Substitutions in an antibody Fv directed at a DUF4926 domain-containing protein

The target is a DUF4926 domain-containing protein from Pseudomonadota. Its site combines nonpolar and charged side chains on several strands with an acidic loop and the end of the chain.

Target sequence: MLNINDVIKVSKNIQDNMRAGDLGTVVHIFDQNPPVYEIEFTDNEGHTLTTVPLQKEDMSLYWVASTKKYSN

Starting Fv: VH: EVQLQQSGPGLVKPSQTLSLTCAISGDSVSNSRRAWNWIRQSPSRGLEWLGRTYYSSSWSNDYAVSVKSRITINPDTSKNQFSLQLNSVTPEDTAVYYCARTLTIVAVPEANFAFGVWGQGTMVTVSS VL: QAVVTQPASVSGSPGQSITISCTGTSSDVFAYDVVSWYQQHPGKAPKLIIYEVSKRPSGISYRFSGSKSGNTASLTISGLQAEDEANYYCSSFYGELSFGGGTKVTVL

The predicted pose of the binder on its target:
């Protein structure tokens, strides 16, 4: 299960502007079964480009907010 | 345009505290998408990351293991600055000190490690 | 102990391409894409030229490119120009952020 502020890497191409390897941040968790995560993508100045609801299978954990470490 | 302007003394005696300040224009030290870093450079050890301060729900600090027992980095929101204090200095602390702001690759400031904006540098000599 | 190593110097003639290596001292240093490159001219602060292995910040020439293969990150400068003469540093995150020792590029 992912947590707020965890950083994820998109596992596969979702759409033309959201490619495998793109990084996003968990900003909300919808109470569904299985959970749906709202992922924020930014430009390099910190402006929000988009937010997209994704399931865990569409992404991998990249940075763990609680430990401040990259995921193995 | 974001600029980082450093200030502080260039000569510090051994066993004293090195104190530097980095003034920010064009951004806020409390910007929750940025981390505010100190990095130093010496001929013998090259570039070394020293630590950072950032605001993510609350203020946090991370410090390099090599200086963790001696370093403090503080934000000053009223002056839009952040500072470096390094206690108990020795000649091995002689270096050019830089402040730097992270590039925002992701919205979580503590997960960004590229430095897009740098201060001008301050040469600090630790000598009697 | 150094986390990454770089050659001390690399040289090339104007118009040529050169490549600077940044090699991890442990086999897992580059398990993640946290690799940046900085250019530093004498007396100046470092300037970010590549981040996340291969991405260029706004305003950085396409002549600068980055890549990673195995335990080595690389910076390539194509169309070498006199202004490219500088020191170049890679950075990585391996438990903590660290920088390579730097590579002096000389334009012949």
């Amino acid at each position: 299960m992912l947590n707020i502020n965890d950083v994820i890497k998109v596992s596969k191409n979702i759409q033309d502007n959201m490619r495998a390897g793109d990084l996003g941040t968990v900003v909300h968790i919808f109470d569904q079964n299985p959970p749906v995560y709202e992922i924020e993508f930014t430009d390099n100045e910190g402006h929000t480009l988009t937010t997209v609801p994704l399931q865990k299978e569409d992404m991998s954990l990249y940075w763990v907010a609680s430990t401040k470490k990259y995921s193995n | 345009e974001v600029q980082l302007q450093q200030s502080g003394p260039g000569l510090v005696k051994p066993s004293q505290t090195l104190s530097l300040t980095c003034a920010i224009s064009g951004d806020s030290v409390s910007n929750s998408r940025r981390a505010w870093n100190w990095i130093r450079q010496s001929p013998s050890r090259g570039l070394e990351w020293l630590g950072r301060t950032y605001y993510s729900s609350s203020w946090s600090n991370d410090y390099a293991v090599s200086v963790k027992s001696r370093i403090t980095i503080n934000p000053d929101t009223s002056k839009n600055q952040f500072s470096l204090q390094l206690n108990s200095v020795t000649p091995e602390d002689t270096a050019v000190y830089y402040c730097a702001r992270t590039l925002t690759i992701v919205a979580v400031p503590e997960a960004n490690f590229a430095f897009g904006v740098w201060g001008q540098g301050t040469m600090v000599t630790v000598s009697s | 102990q150094a986390v990454v190593t770089q050659p001390a110097s690399v040289s090339g003639s104007p118009g040529q391409s050169i490549t600077i290596s940044c090699t991890g001292t442990s086999s897992d240093v580059f398990a993640y894409d946290v690799v940046s490159w900085y250019q530093q001219h004498p007396g100046k602060a470092p300037k970010l030229i590549i981040y996340e292995v291969s991405k260029r910040p706004s305003g950085i020439s396409y002549r600068f490119s980055g890549s990673k293969s195995g335990n080595t990150a690389s910076l390539t400068i194509s169309g070498l120009q006199a202004e490219d003469e500088a020191n170049y540093y890679c950075s990585s995150f391996y438990g903590e952020l660290s920088f390579g020792g730097g590579t002096k590029v000389t334009v012949l």

Numbering is sequential along each chain. Initially, heavy-chain CDR-H3 stretches from the target's acidic loop, Asp43 to Gly46, across Val7 and Leu23 to Trp63 and Tyr70. Heavy-chain arginines pair with target Glu40 and Glu45, while light-chain residues gather around target Tyr70. All structures and changes in binding are computed predictions, not measurements.

The first variant has lysine in place of heavy-chain Glu110, a CDR-H3 residue lying against target Trp63. The modelled interface deteriorates sharply, and the Fv cannot be placed reliably. The reversed charge may be unwelcome near target Lys9.

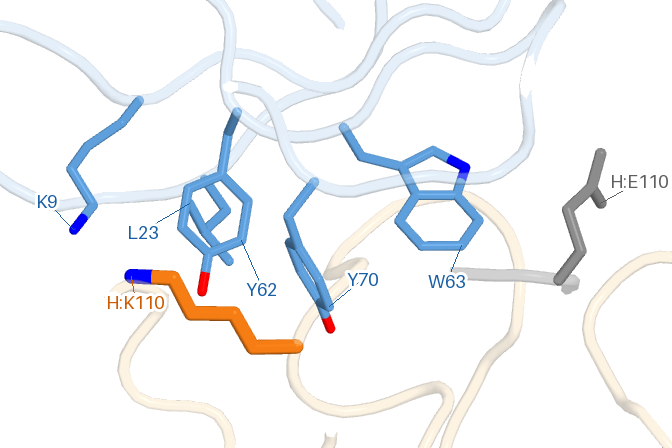
Lysine (orange) in place of heavy-chain Glu110 (gray), overlaid on the earlier pose, with target residues including Lys9 and Trp63 in blue. Throughout, dashed lines are the polar contacts of just the one model drawn; the description keeps to bonds found in a majority of the models.

The next variant combines isoleucine in place of heavy-chain Val106, which rests on target Val7 and Leu23, with phenylalanine in place of light-chain Tyr51, a framework residue grazing target Asn44. A large deterioration follows, leaving the binding geometry uncertain. The bulkier isoleucine may crowd the strands, but its effect cannot be separated from loss of the tyrosine hydroxyl.

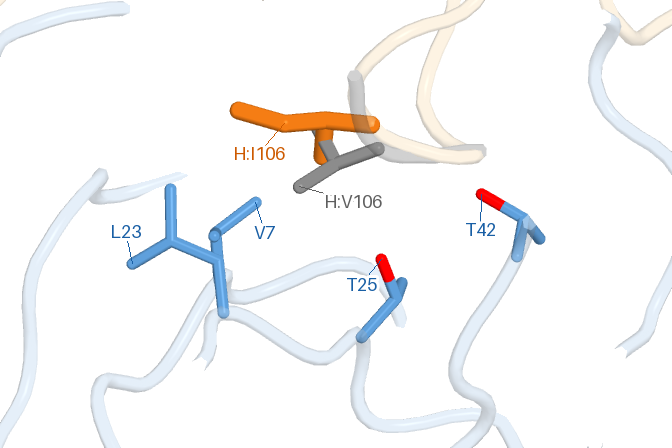
Isoleucine in place of heavy-chain Val106, with target Val7, Leu23, Thr25 and Thr42.

Isoleucine in place of light-chain Val34 enlarges a CDR-L1 side chain touching target Tyr70. The modelled interface deteriorates, and no dependable arrangement emerges. Possibly a larger beta-branched residue fits poorly beside the ring.

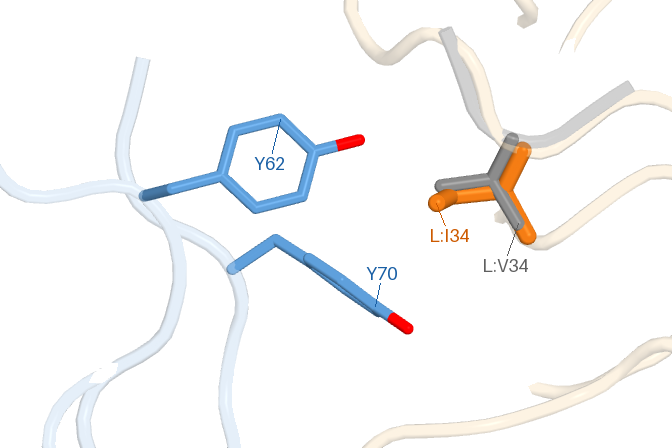
Isoleucine in place of light-chain Val34, with target Tyr62 and Tyr70.

Aspartate in place of heavy-chain Thr104 alters a CDR-H3 residue that meets target Gly46 and shares a backbone hydrogen bond with Asn44. The interface deteriorates severely. New contacts cannot be assigned, but repulsion from target Asp43 and Glu45 is a likely cause.

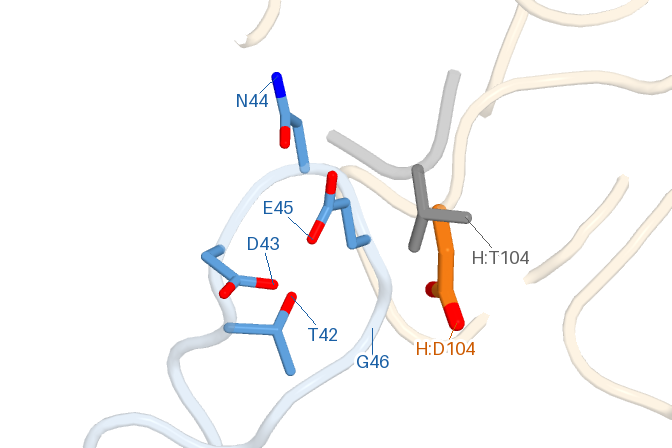
Aspartate in place of heavy-chain Thr104, with target Thr42 through Gly46.

Isoleucine in place of heavy-chain Arg101 removes a CDR-H3 salt bridge to target Glu45. The modelled interface is essentially unchanged. The isoleucine finds no lasting partner and heavy-chain Arg34 loses some contact with Glu45, while heavy-chain Thr104 settles against that glutamate and light-chain Tyr51 hydrogen-bonds to target Asn44. These gains may offset the losses.

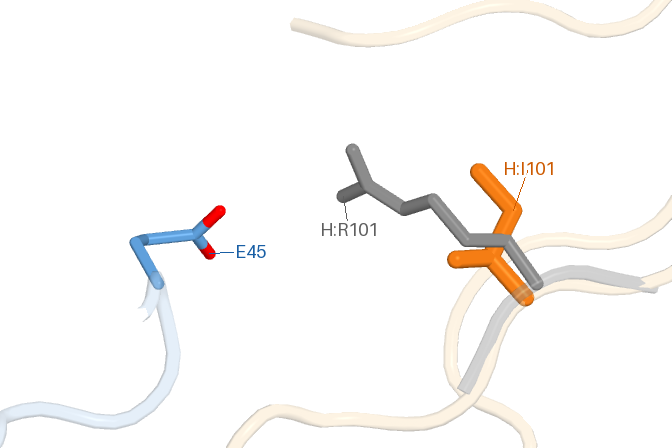
Isoleucine in place of heavy-chain Arg101, with target Glu45.

Another variant of the starting Fv has leucine in place of light-chain Val34 and tyrosine in place of light-chain Phe93, in CDR-L3. Both original residues touch target Tyr70. The interface holds level. Both replacements keep that contact, and the heavy chain engages the acidic loop more, but heavy-chain Asp62 loses its salt bridge to target Lys68. Leucine branches farther from the backbone than isoleucine, which may make it easier to accommodate, although the tyrosine could be compensating.

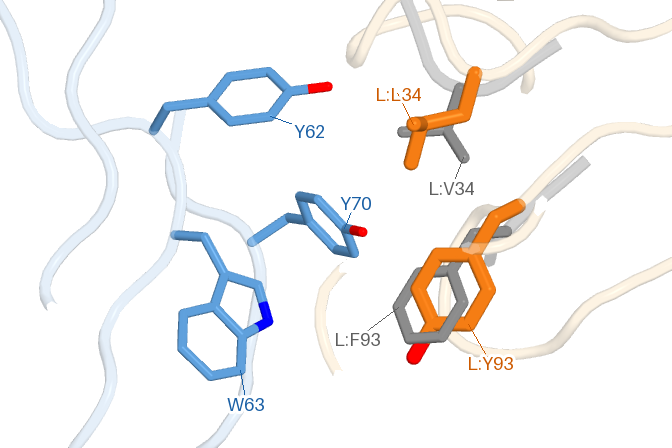
Leucine and tyrosine in place of light-chain Val34 and Phe93, with target Tyr62, Trp63 and Tyr70.

Valine in place of heavy-chain Ile105 shortens a CDR-H3 residue that only brushes target Leu23 and Thr42. This makes little difference to the modelled interface. Valine keeps the same faint contacts, suggesting that the missing carbon contributes little.

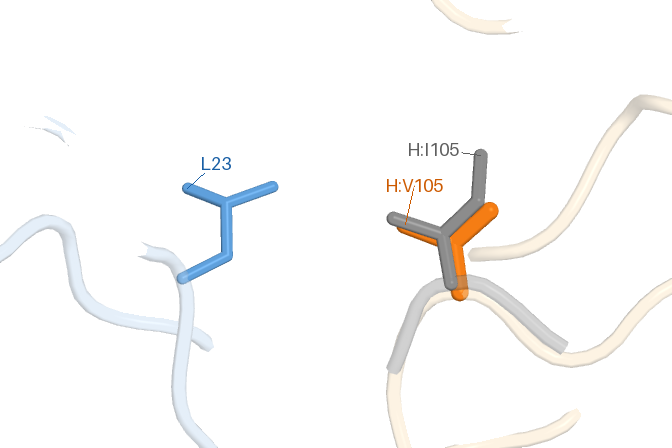
Valine in place of heavy-chain Ile105, with target Leu23.

Glycine in place of light-chain Glu52 removes a CDR-L2 side chain in marginal contact with target Leu23 and Tyr62. The interface deteriorates greatly, with no trustworthy placement of the Fv. Such slight contacts do not explain the loss, though glycine may loosen the loop.

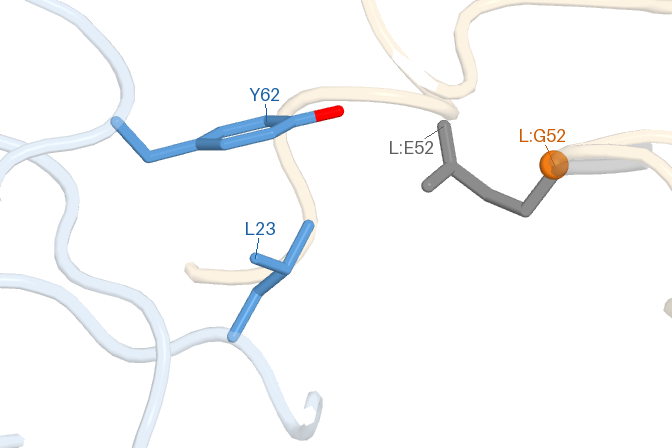
Glycine in place of light-chain Glu52, overlaid on the earlier pose, with target Leu23 and Tyr62.

Arginine in place of heavy-chain Ile105, near target Leu23 and Thr42, comes together with threonine in place of heavy-chain Val108, which contacts target Asn5. The modelled interface becomes far poorer and its geometry unresolved. Added bulk, charge or polarity may suit this partly nonpolar surface badly, and either substitution could be responsible.

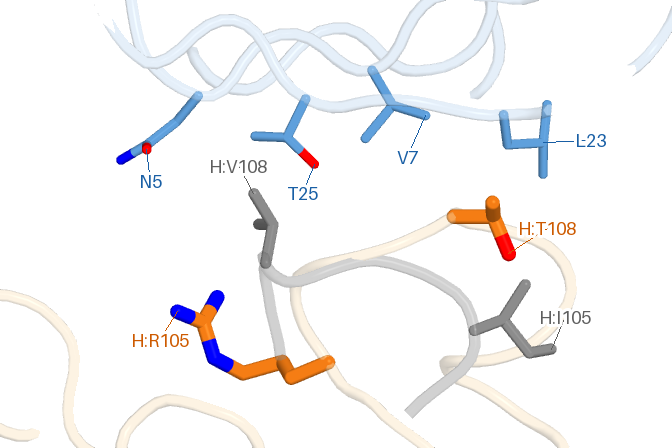
Arginine and threonine in place of heavy-chain Ile105 and Val108, overlaid on the earlier pose, with target Asn5, Val7, Leu23 and Thr25.

Aspartate in place of light-chain Tyr51 changes the framework residue that skims target Asn44. The interface neither improves nor deteriorates appreciably. Aspartate makes no persistent contact, and small shifts occur elsewhere, so the ring appears dispensable here. This hints that heavy-chain Ile106 is the more disruptive member of the earlier pair.

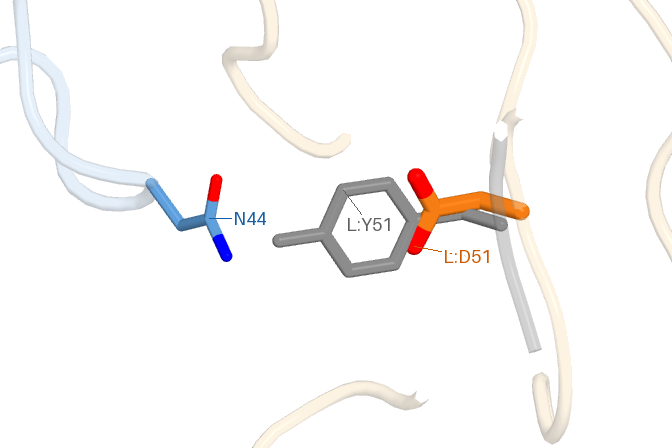
Aspartate in place of light-chain Tyr51, with target Asn44.

Leucine in place of heavy-chain Ala107 adds bulk where CDR-H3 lightly meets target Thr25, Glu40 and Thr42. The modelled interface deteriorates, and the starting Fv remains the running best. The new contacts are uncertain, but the space may admit only a small side chain.

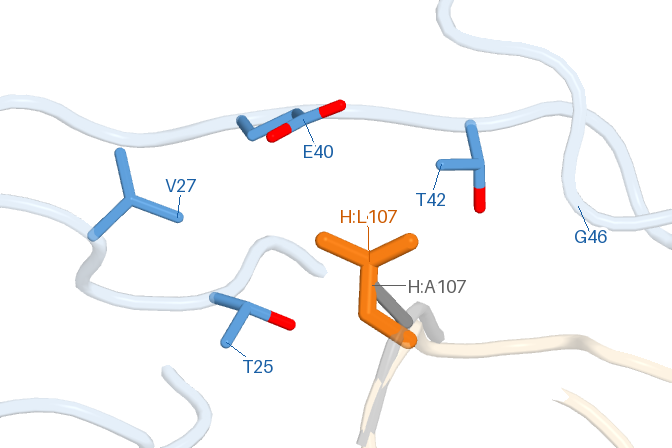
Leucine in place of heavy-chain Ala107, with target residues including Thr25, Glu40 and Thr42.

Alanine in place of heavy-chain Thr104 revisits the residue adjoining target Asn44 and Gly46. The interface improves, and this variant becomes the running best. Alanine keeps the backbone hydrogen bond to target Asn44, adds others to Thr42 and Gly46, and lies against Glu45. Heavy-chain Ile105 also bonds to target Thr42, heavy-chain Ala107 meets target Thr25, and light-chain Tyr51 bonds to target Asn44. A small, uncharged side chain probably lets the backbones approach more closely.

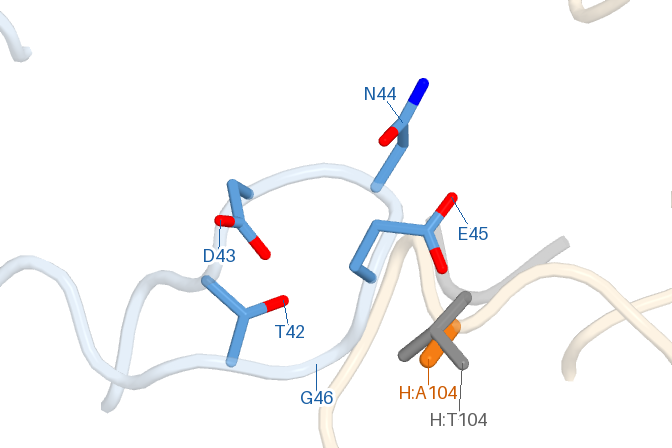
Alanine in place of heavy-chain Thr104, with target Thr42 through Gly46.

On that background, threonine in place of heavy-chain Val106 puts a hydroxyl on the residue touching target Val7 and Leu23. The modelled interface improves again, and the substitution is carried forward. Threonine retains both contacts. Heavy-chain Ile105 and Val108 reach target Asn44 and Val7, respectively, and the heavy-chain Ala111 backbone hydrogen-bonds to target Tyr70, although polar links to target Tyr62, Lys68 and Ser71 disappear. Threonine's valine-like shape may preserve the fit, but the contacts show no direct role for its hydroxyl.

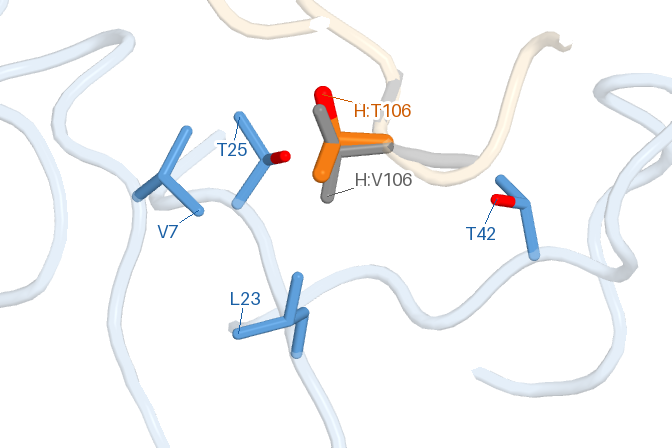
Threonine in place of heavy-chain Val106, with target Val7, Leu23, Thr25 and Thr42.

The following variant has isoleucine in place of heavy-chain Val108, now against target Asn5, Val7 and Trp63, and tyrosine in place of heavy-chain Phe113, against target Tyr70. Together they improve the modelled interface and join the running best. Isoleucine additionally reaches target Thr25, and tyrosine stays on target Tyr70, while the backbone bonds to target Thr42 lapse and heavy-chain Thr106 leaves target Leu23. Broader packing by isoleucine is a plausible reason, but neither substitution is tested alone.

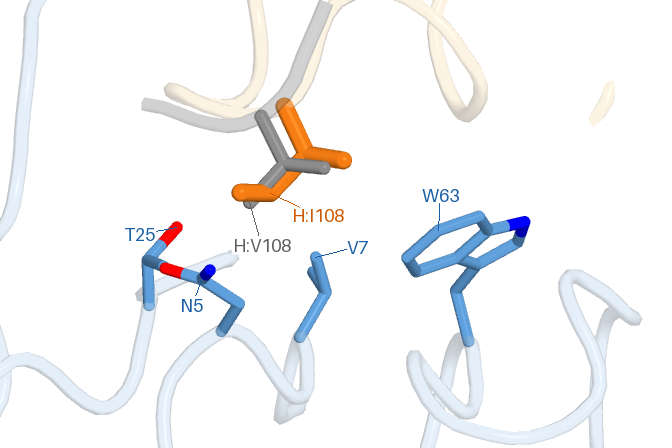
Isoleucine in place of heavy-chain Val108, with target Asn5, Val7, Thr25 and Trp63.

Threonine in place of heavy-chain Ala104, which contacts target Asn44 and Glu45, is then paired with tyrosine in place of light-chain Phe93, beside target Tyr70. The interface stays about the same, and neither is retained. Threonine keeps the backbone bond to target Asn44 and leans on Gly46, while tyrosine preserves the aromatic contact. Alanine's advantage may depend on its surroundings, or the tyrosine may mask its loss.

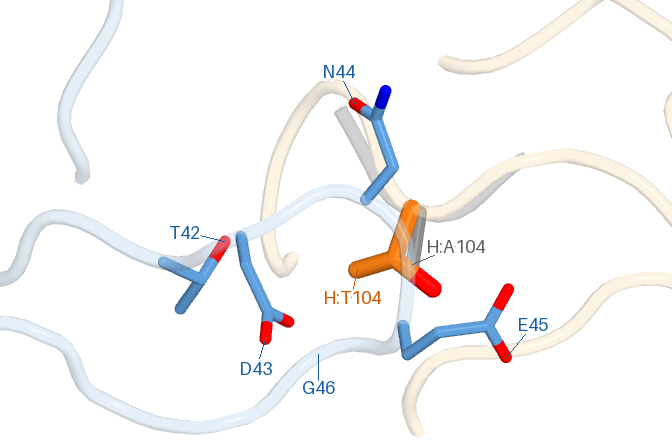
Threonine in place of heavy-chain Ala104, with target Thr42 through Gly46.

In CDR-L1, methionine in place of light-chain Ala31, which just reaches target Asn72, accompanies serine in place of light-chain Asp33, the salt-bridge partner of target Lys9. The modelled interface deteriorates sharply. Methionine remains peripheral, serine has no stable partner, and heavy-chain Ile105 parts from target Asn44. The lost salt bridge is the likelier cause, though it is not isolated.

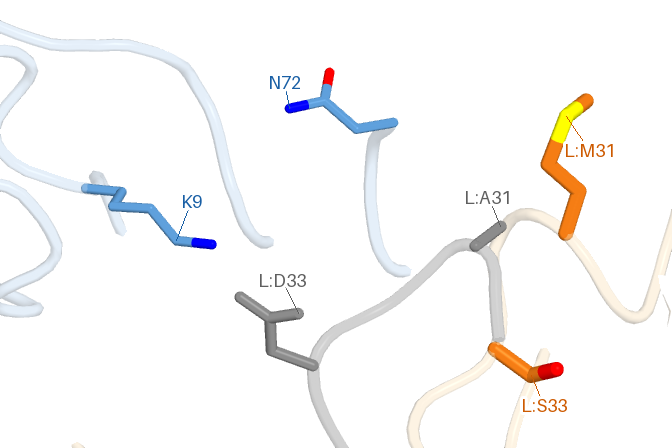
Methionine and serine in place of light-chain Ala31 and Asp33, with target Lys9 and Asn72.

The best design overall carries heavy-chain Ala104, Thr106, Ile108 and Tyr113 with the original light chain. Its interface is greatly improved over the start and is predicted with moderate confidence.

Final Fv: VH: EVQLQQSGPGLVKPSQTLSLTCAISGDSVSNSRRAWNWIRQSPSRGLEWLGRTYYSSSWSNDYAVSVKSRITINPDTSKNQFSLQLNSVTPEDTAVYYCARTLAITAIPEANYAFGVWGQGTMVTVSS VL: QAVVTQPASVSGSPGQSITISCTGTSSDVFAYDVVSWYQQHPGKAPKLIIYEVSKRPSGISYRFSGSKSGNTASLTISGLQAEDEANYYCSSFYGELSFGGGTKVTVL

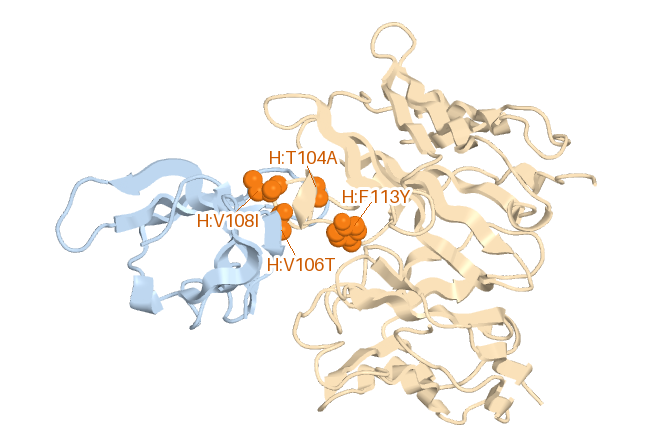
The final complex, with the target pale blue, the Fv pale orange and the substituted side chains as orange spheres.

The predictions favor a heavy-chain CDR-H3 that lays its backbone against the target's acidic loop, with a small, uncharged residue at 104. Across the strands, they favor heavy-chain threonine at 106, alanine at 107 and a branched nonpolar residue at 108, with Glu110 kept beside target Trp63. Aromatic rings at heavy-chain 113 and light-chain 32 and 93 surround target Tyr70. The favored design also keeps light-chain Asp33 opposite target Lys9, light-chain Glu52 hydrogen-bonded to target Tyr62, and heavy-chain Arg33 and Arg34 opposite target Glu40 and Glu45, although those two arginines are never varied.

The predictions argue against aspartate at heavy-chain 104, bulk at heavy-chain 107, lysine at heavy-chain 110, isoleucine at light-chain 34 and glycine at light-chain 52. Paired substitutions suggest, less firmly, avoiding arginine at heavy-chain 105, a larger residue at heavy-chain 106 and loss of the negative charge at light-chain 33.